# Side-chain replacements in a minibinder against a DUF3301 protein

The target was a DUF3301 domain-containing protein from Betaproteobacteria.

Target sequence: MPFFDTFSETLLLIAAVAAVWFWADSLKAREIAVRAAAGACAEEGLQFLDETAAVRSLRLARDDEGRLRLRRIYGFEFSDTGDNRRVGSLALLGQEVEWLNLRPQLYLVPKASNNHETKH

Starting minibinder: NHFREIMKRFYRELLRFFRRARSILDSIERILKEILRILEAMLRRNPGSREIRRAIAITKDHIMYVRFLQGIVRDGYRYAERRLRALN

Predicted structure:
């Protein structure tokens, strides 16, 4: 039996198994991300909008043990008043939350600079 | 050279694998885009549905994953192609 005639098909079978695992991992990652964002929003009294959660970035990275993992950046929306929408984000490395950010809007108000004459 | 011919055959089979894998990923992408189109049409008929919006978000995520895998397959194909050319 020619080994090389079935090599490509054997690789495809292995790839199919890996693809099923990857798909399951992706669904679990979303569940972890949604749960983390919802918890953070609840802790701050914010309304999480789970239907807005979506992956914005995929990269390969290594964890603390040097294992190659997929880093996912999730973007999501939440409301602090019920009438507005704000953008938050979080990063998963594999199945662990690396960081989570609920970004308040900050406005800089210009200050009067000097008390001296304003003539140029 | 016997070893050189074995390695050429190995890389030819690896190229065949990457071609087939890319074809499968392209088919999956087409199916996912069709699902997305259907979901977007459903959302237009029921714009307040959170369930449809969630399904759209998940479908878009999977399209991104397929494109990520297509990139890996493309890079693997190019590597195997370079290795095979170096053996000639």
């Amino acid at each position: 039996m020619p080994f090389f005639d079935t090599f490509s098909e054997t690789l495809l079978l292995i790839a199919a198994v890996a693809a099923v695992w990857f798909w399951a991992d992706s669904l679990k990652a979303r569940e972890i991300a949604v749960r983390a964002a919802a918890g953070a929003c609840a802790e701050e009294g914010l309304q999480f909008l789970d239907e807005t959660a979506a992956v914005r970035s995929l990269r390969l990275a290594r964890d603390d043990e040097g294992r190659l993992r997929l880093r996912r950046i999730y973007g999501f929306e939440f409301s602090d008043t019920g009438d507005n929408r704000r953008v938050g984000s979080l990063a998963l490395l594999g199945q662990e939350v690396e960081w989570l950010n609920l970004r308040p809007q900050l406005y800089l108000v210009p200050k009067a600079s000097n008390n001296h004459e304003t003539k140029h | 050279n016997h070893f050189r011919e074995i390695m050429k055959r190995f890389y030819r089979e690896l190229l065949r694998f990457f071609r087939r894998a890319r074809s499968i990923l392209d088919s999956i992408e087409r199916i996912l885009k069709e699902i997305l189109r259907i979901l977007e049409a459903m959302l237009r008929r029921n714009p307040g549905s959170r369930e449809i919006r969630r399904a759209i978000a998940i479908t878009k995520d999977h399209i991104m994953y397929v494109r990520f895998l297509q990139g890996i397959v493309r890079d693997g194909y190019r590597y195997a192609e370079r290795r095979l050319r170096a053996l000639n």

All structures and binding effects described here were computed, not measured.

## Variant 1

The paired replacements p.Arg16Leu and p.Phe68Leu gave a predicted loss against the starting design. In the binder's first helix, Leu16 still touched target Ser8, as arginine had. In the second, Phe68 had rested against target Leu58, Leu60 and Leu70, whereas Leu68 found no steady partner. The binder also lost its Asp61 salt bridge to target Arg30 and its Leu69 contact with target Phe22. Leu68 may have been too short for that hydrophobic patch, though neither replacement was tested alone.

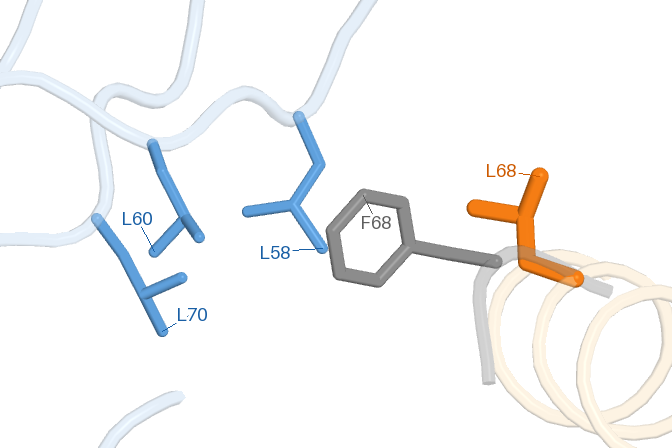
Binder p.Phe68Leu beside target Leu58, Leu60 and Leu70, with the old side chain gray, the new one orange and target residues blue. Each close-up shows one of several predicted models, with close polar atoms joined by dashes; the text counts only contacts that most of the models share.

## Variant 2

With p.Arg20Ser, the ranking was essentially unchanged. The first-helix arginine had hydrogen-bonded to target Ser8, formed a salt bridge with Glu9 and leaned against Leu12. Serine kept only the Leu12 contact, suggesting that the polar links added little.

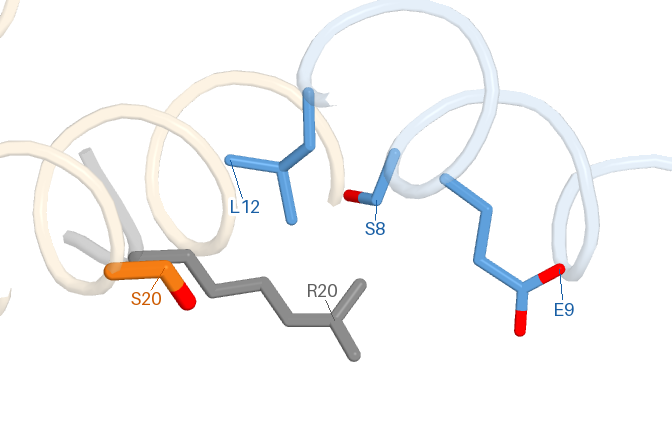
Binder p.Arg20Ser with target Ser8, Glu9 and Leu12.

## Variant 3

Combining p.Phe17Leu and p.Asp61Asn produced a large predicted loss. Binder Phe17 had covered target Leu11, Leu12 and Ala15, while binder Asp61 had paired with target Arg30 and hydrogen-bonded to the Val55 backbone. The variant could not be placed reliably on the target. Losing the ring, the charge or both could have been responsible.

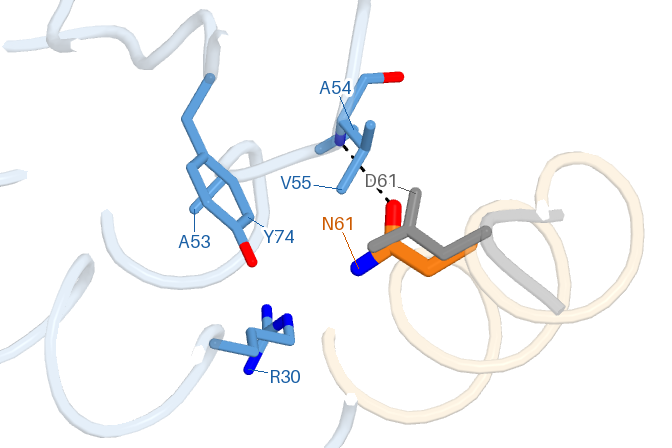
Binder p.Asp61Asn among target Arg30, Ala53, Ala54, Val55 and Tyr74.

## Variant 4

The variant carrying p.Arg9Lys and p.Arg20Leu ranked about level with the running best. Binder Lys9 preserved the contact with target Phe4. Leu20, like serine before it, retained target Leu12 without the polar links, and binder Glu13 picked up a hydrogen bond to target Ser8. Arg20 again looked dispensable.

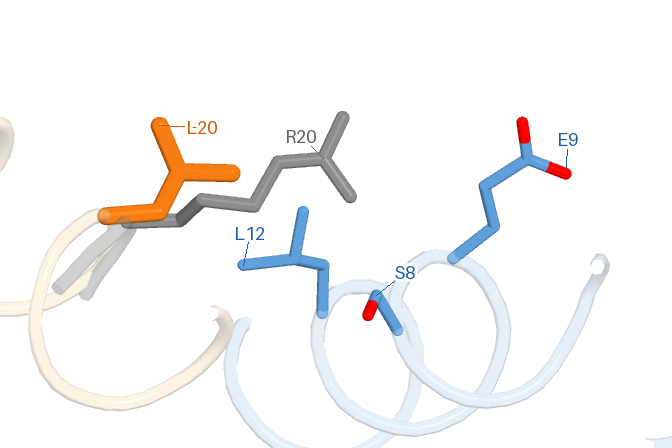
Binder p.Arg20Leu with target Ser8, Glu9 and Leu12.

## Variant 5

Predicted binding hardly moved with p.Leu14Met. This first-helix leucine had only grazed target Phe7 and Leu11, and methionine grazed Phe7 alone. One hydrophobic side chain apparently served as well as the other.

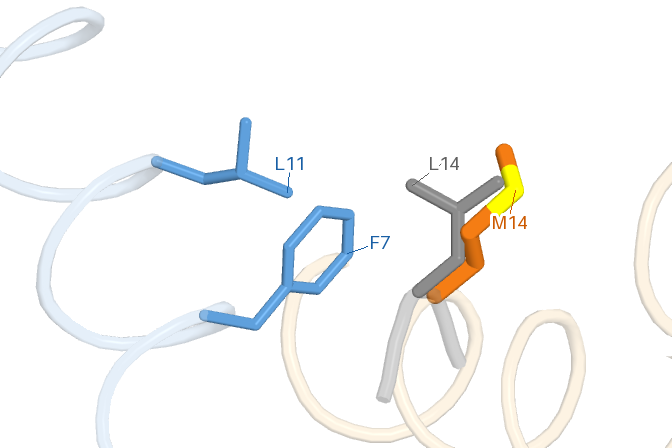
Binder p.Leu14Met near target Phe7 and Leu11.

## Variant 6

Together, p.Ala55Asp and p.Thr59Leu made no appreciable difference to the ranking. Neither second-helix position engaged the target steadily before or after, which probably explained the tolerance. The starting design remained the running best.

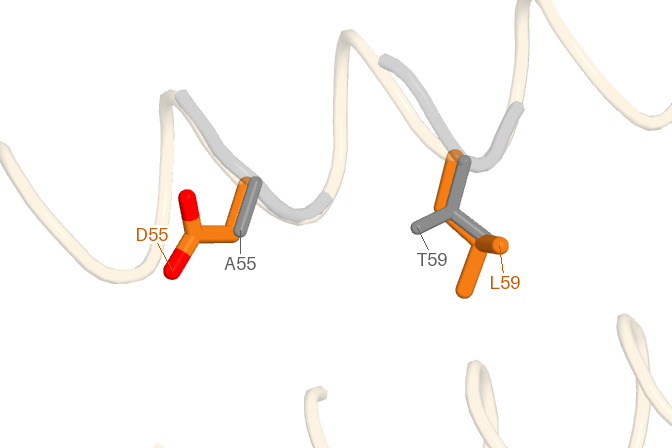
Binder p.Ala55Asp and p.Thr59Leu, with no target residue near enough to draw.

## Variant 7

The replacement p.Met64Tyr brought a predicted gain and became part of the running best. From the second helix, methionine had touched Val55, Arg56 and Leu58 on a target strand; tyrosine lay along Val55, Arg56 and Ser57. Binder Tyr65 also reached target Val55, although binder Arg9 and Glu13 let go of target Phe4. A broad, flat ring plausibly fitted the strand better than a flexible chain.

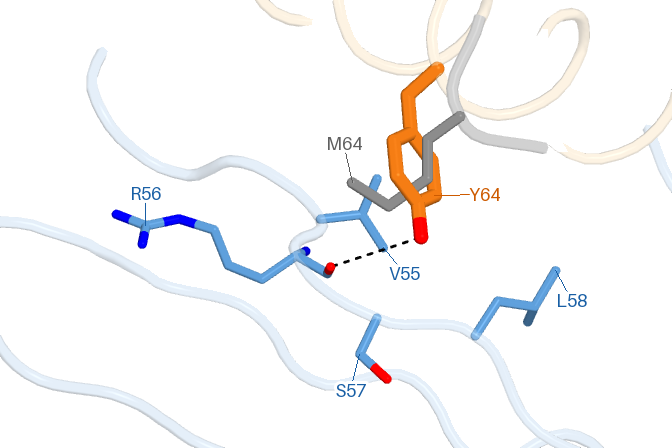
Binder p.Met64Tyr along target Val55, Arg56, Ser57 and Leu58.

## Variant 8

With p.Asp61Val, the binder was predicted to bind far more weakly, and no dependable bound arrangement emerged. Valine's side chain could supply neither the salt bridge to target Arg30 nor the hydrogen bond to the target's Val55 backbone. This single replacement pointed to Asp61 as an anchor, and its loss may also have contributed in variant 3.

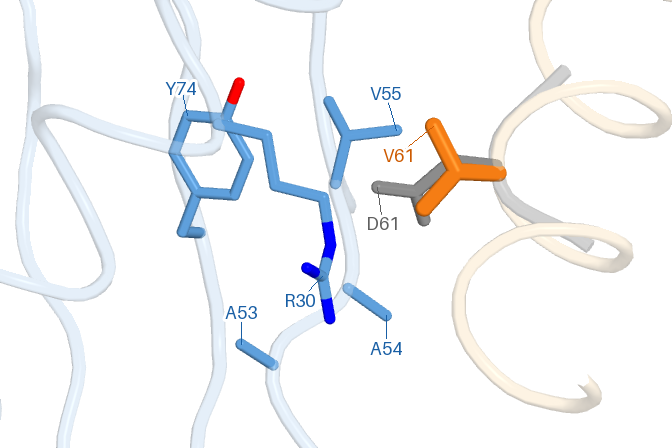
Binder p.Asp61Val among target Arg30, Ala53, Ala54, Val55 and Tyr74.

## Variant 9

The p.Phe17Lys variant ranked lower than the running best. Where phenylalanine had met target Leu11, Leu12 and Ala15, lysine made no lasting contact. Binder Glu13 also lost target Phe7, and binder Arg20 lost its hydrogen bond to target Ser8. A charged side chain seemed poorly matched to this nonpolar face of the target helix.

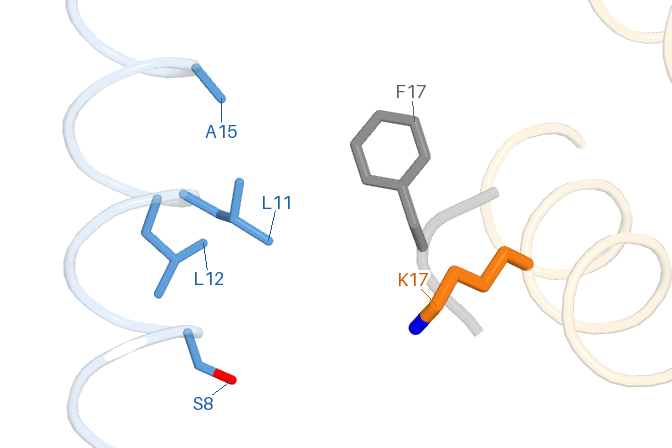
Binder p.Phe17Lys with target Ser8, Leu11, Leu12 and Ala15.

## Variant 10

After p.Leu69Phe, the design was predicted to bind more tightly, and the replacement was carried forward. In the running best, this second-helix leucine had merely brushed target Phe22; phenylalanine settled against it, probably helped by its longer reach and aromatic surface. New contacts also appeared elsewhere: binder Ile6 met target Phe4, and binder Glu13 and His62 hydrogen-bonded to target Ser8 and Ser26, respectively.

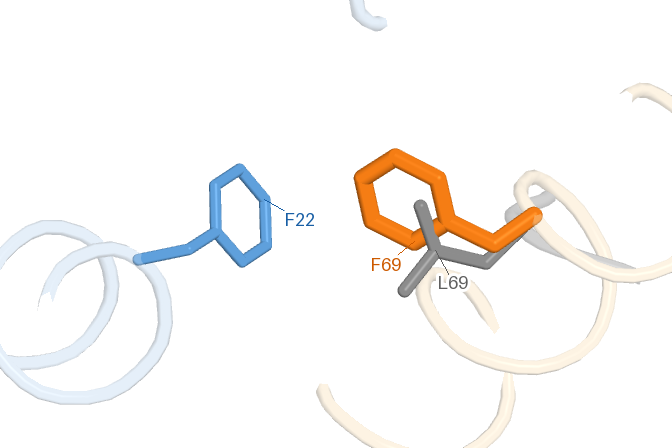
Binder p.Leu69Phe beside target Phe22.

## Variant 11

Introducing p.Ile58Val with p.Val66Ala left the ranking about the same. Binder Ile58 had rested on target Leu27, whereas the shorter valine only skimmed Leu27 and Arg30. Position 66 had no steady target partner in either form. The salt bridge from binder Arg50 to target Asp50 also disappeared, apparently at little cost.

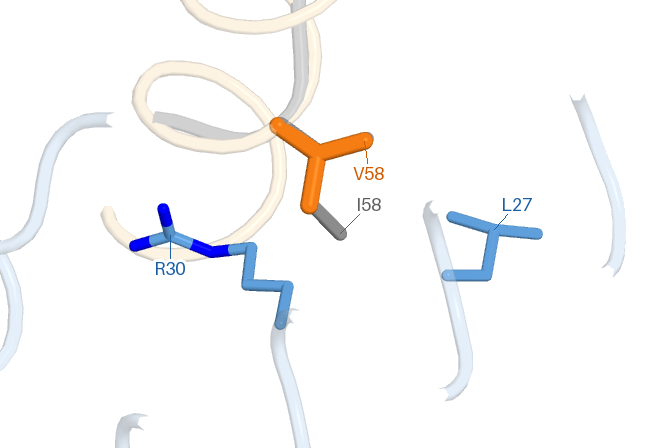
Binder p.Ile58Val near target Leu27 and Arg30.

## Variant 12

The combination of p.Leu14His and p.Phe17Trp ranked lower. Binder Phe17 had spanned target Ser8, Leu11 and Leu12, but tryptophan held only Leu11, and His14 lost leucine's faint contacts. Binder Ile6 parted from target Phe4, and binder Phe10 and Glu13 from target Phe7. Either the bulkier ring or the more polar histidine could have unsettled the first helix.

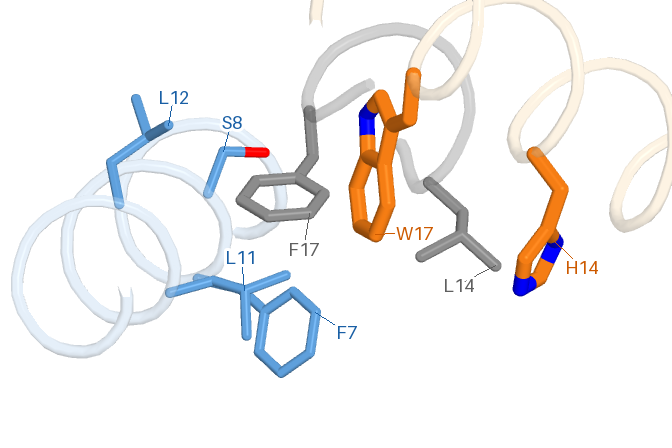
Binder p.Phe17Trp and p.Leu14His with target Phe7, Ser8, Leu11 and Leu12.

## Variant 13

On its own, p.Leu14Asp gave a predicted loss. Aspartate had no steady target contact, and binder Ile6, Phe10 and Glu13 lost the same partners as in variant 12, this time with Phe17 intact. Since methionine had been tolerated, position 14 seemed to need a nonpolar side chain beside target Phe7 and Leu11, however lightly it touched them.

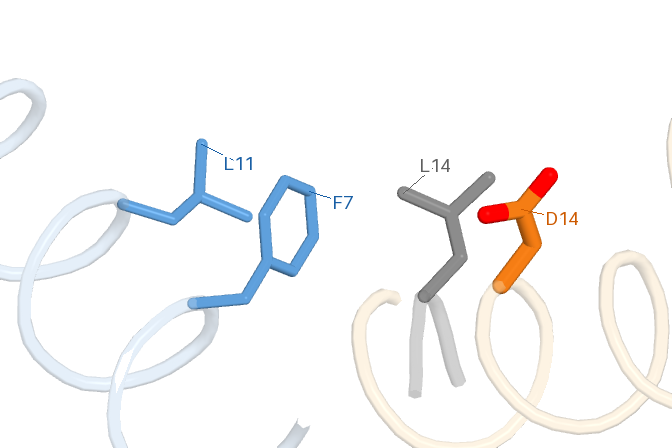
Binder p.Leu14Asp near target Phe7 and Leu11.

## Variant 14

With p.Ala57Gly and p.His62Thr, the design ranked higher and became the running best. Binder Ala57 had grazed target Arg30, Glu51 and Ala53; glycine grazed only Arg30. Binder Thr62 kept histidine's hydrogen bond and packing with target Trp23 but gave up Ser26 and Leu27. These reduced contacts did not explain the gain, and neither replacement could be credited separately.

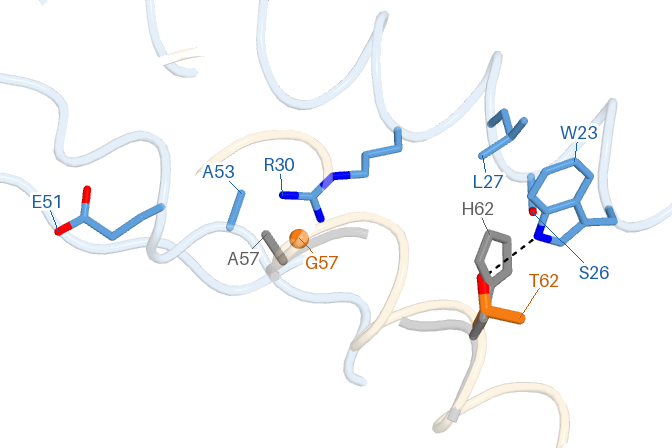
Binder p.His62Thr and p.Ala57Gly with target Trp23, Ser26, Leu27, Arg30, Glu51 and Ala53.

## Variant 15

The pair p.Phe10Tyr and p.Phe69His ranked far lower. Binder Tyr10 still met target Phe7, and binder His69 still met target Phe22; only the salt bridge from binder Arg20 to target Glu9 vanished, and that had seemed expendable. The contacts thus left the size of the loss unexplained. Greater polarity against either target ring was a possible cause.

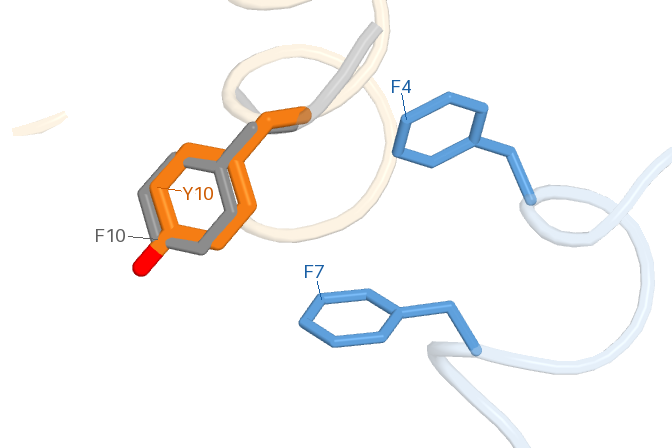
Binder p.Phe10Tyr with target Phe4 and Phe7.

## Variant 16

The replacement p.Glu13Asp was roughly neutral for predicted binding. The shorter acid stayed against target Phe7 but no longer hydrogen-bonded to target Ser8, another sign that polar links from the first helix counted for little.

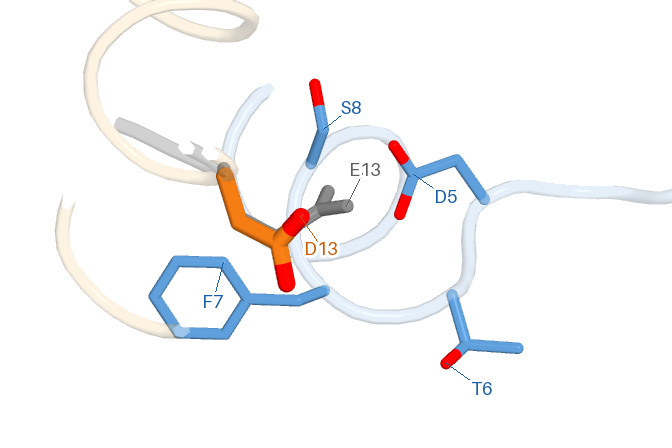
Binder p.Glu13Asp with target Asp5, Thr6, Phe7 and Ser8.

## Variant 17

A binder carrying p.Phe17Tyr was predicted to bind more weakly. Phenylalanine had nestled among target Ser8, Leu11, Leu12 and Ala15, while tyrosine scarcely reached Ser8. Binder Phe10 and Glu13 lost target Phe7, and Glu13 also lost its bond to target Ser8. The added hydroxyl was probably too polar or too bulky for the site.

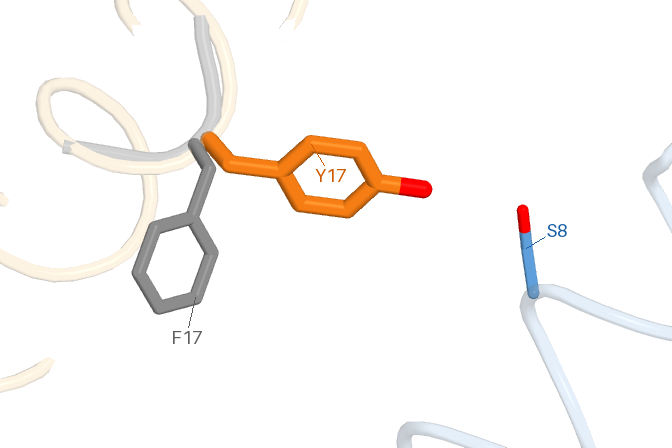
Binder p.Phe17Tyr near target Ser8, with the old binder laid onto the new pose.

## Variant 18

Making p.Tyr64Asp and p.Phe69Leu together led to a large predicted loss, with no trustworthy placement of the binder. In the running best, Tyr64 had lain along the target strand and hydrogen-bonded to its backbone at Arg56 and Leu58, while Phe69 met target Phe22. Leu69 undid an earlier gain but had previously allowed a bound pose, so Asp64 was the likelier cause of the collapse, though it was not tested alone.

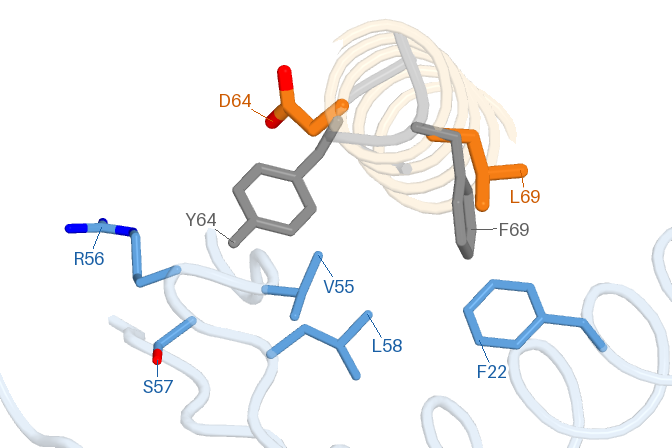
Binder p.Tyr64Asp and p.Phe69Leu laid onto the earlier design's pose, with target Phe22, Val55, Arg56, Ser57 and Leu58.

## Variant 19

With p.Arg54Tyr, the ranking held about steady. A salt bridge from the second helix to target Glu31 gave way to a glancing contact with target Glu51, and binder Arg20 lost its pairing with target Glu9. Neither ion pair appeared essential.

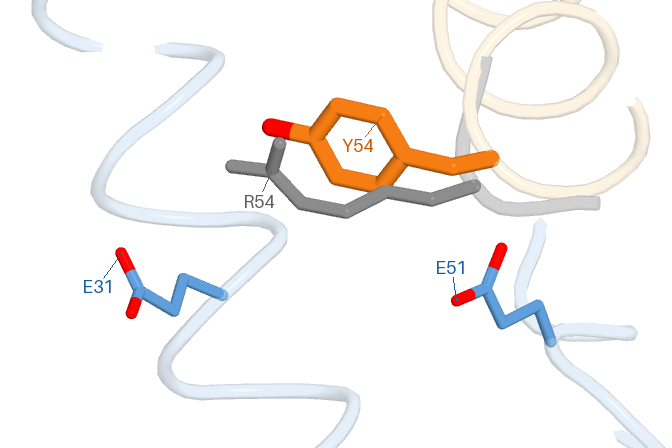
Binder p.Arg54Tyr with target Glu31 and Glu51.

## The best design and what the target wanted

Variant 14 was the best overall, carrying p.Ala57Gly, p.His62Thr, p.Met64Tyr and p.Leu69Phe. It ranked far higher than the start, and its interface was predicted with confidence.

Final sequence: NHFREIMKRFYRELLRFFRRARSILDSIERILKEILRILEAMLRRNPGSREIRRAIGITKDTIYYVRFFQGIVRDGYRYAERRLRALN

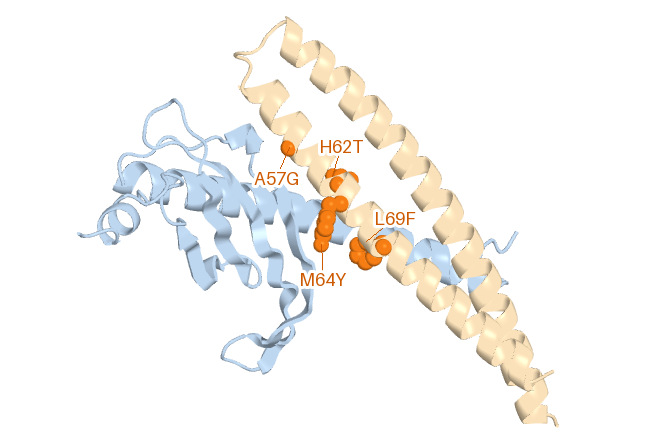
The whole final complex, with the target pale blue, the binder pale orange and side chains that differ from the start as orange spheres.

On the binder's second helix, the predictions favored Asp61 for target Arg30 and the Val55 backbone, Tyr64 along the target strand from Val55 to Leu58, and Phe69 against target Phe22. Thr62, bonded to target Trp23, was favored jointly with Gly57. Keeping Phe68 against target Leu58 looked prudent, on paired evidence only. Binder Tyr65 reached target Phe22, Ser26, Val55, Leu58 and Arg72 but was never varied.

On the first helix, they favored phenylalanine at 17 against target Leu11, Leu12 and Ala15, supported by leucine or methionine at 14, with Phe10 retained beside target Phe7. The salt bridges from binder Arg20, Arg50 and Arg54 appeared optional.

The predictions argued against valine at binder position 61, aspartate at 14, and lysine or even tyrosine at 17. Less directly, paired replacements cautioned against Asn61, Asp64, leucine or tryptophan at 17, and more polar rings at 10 and 69.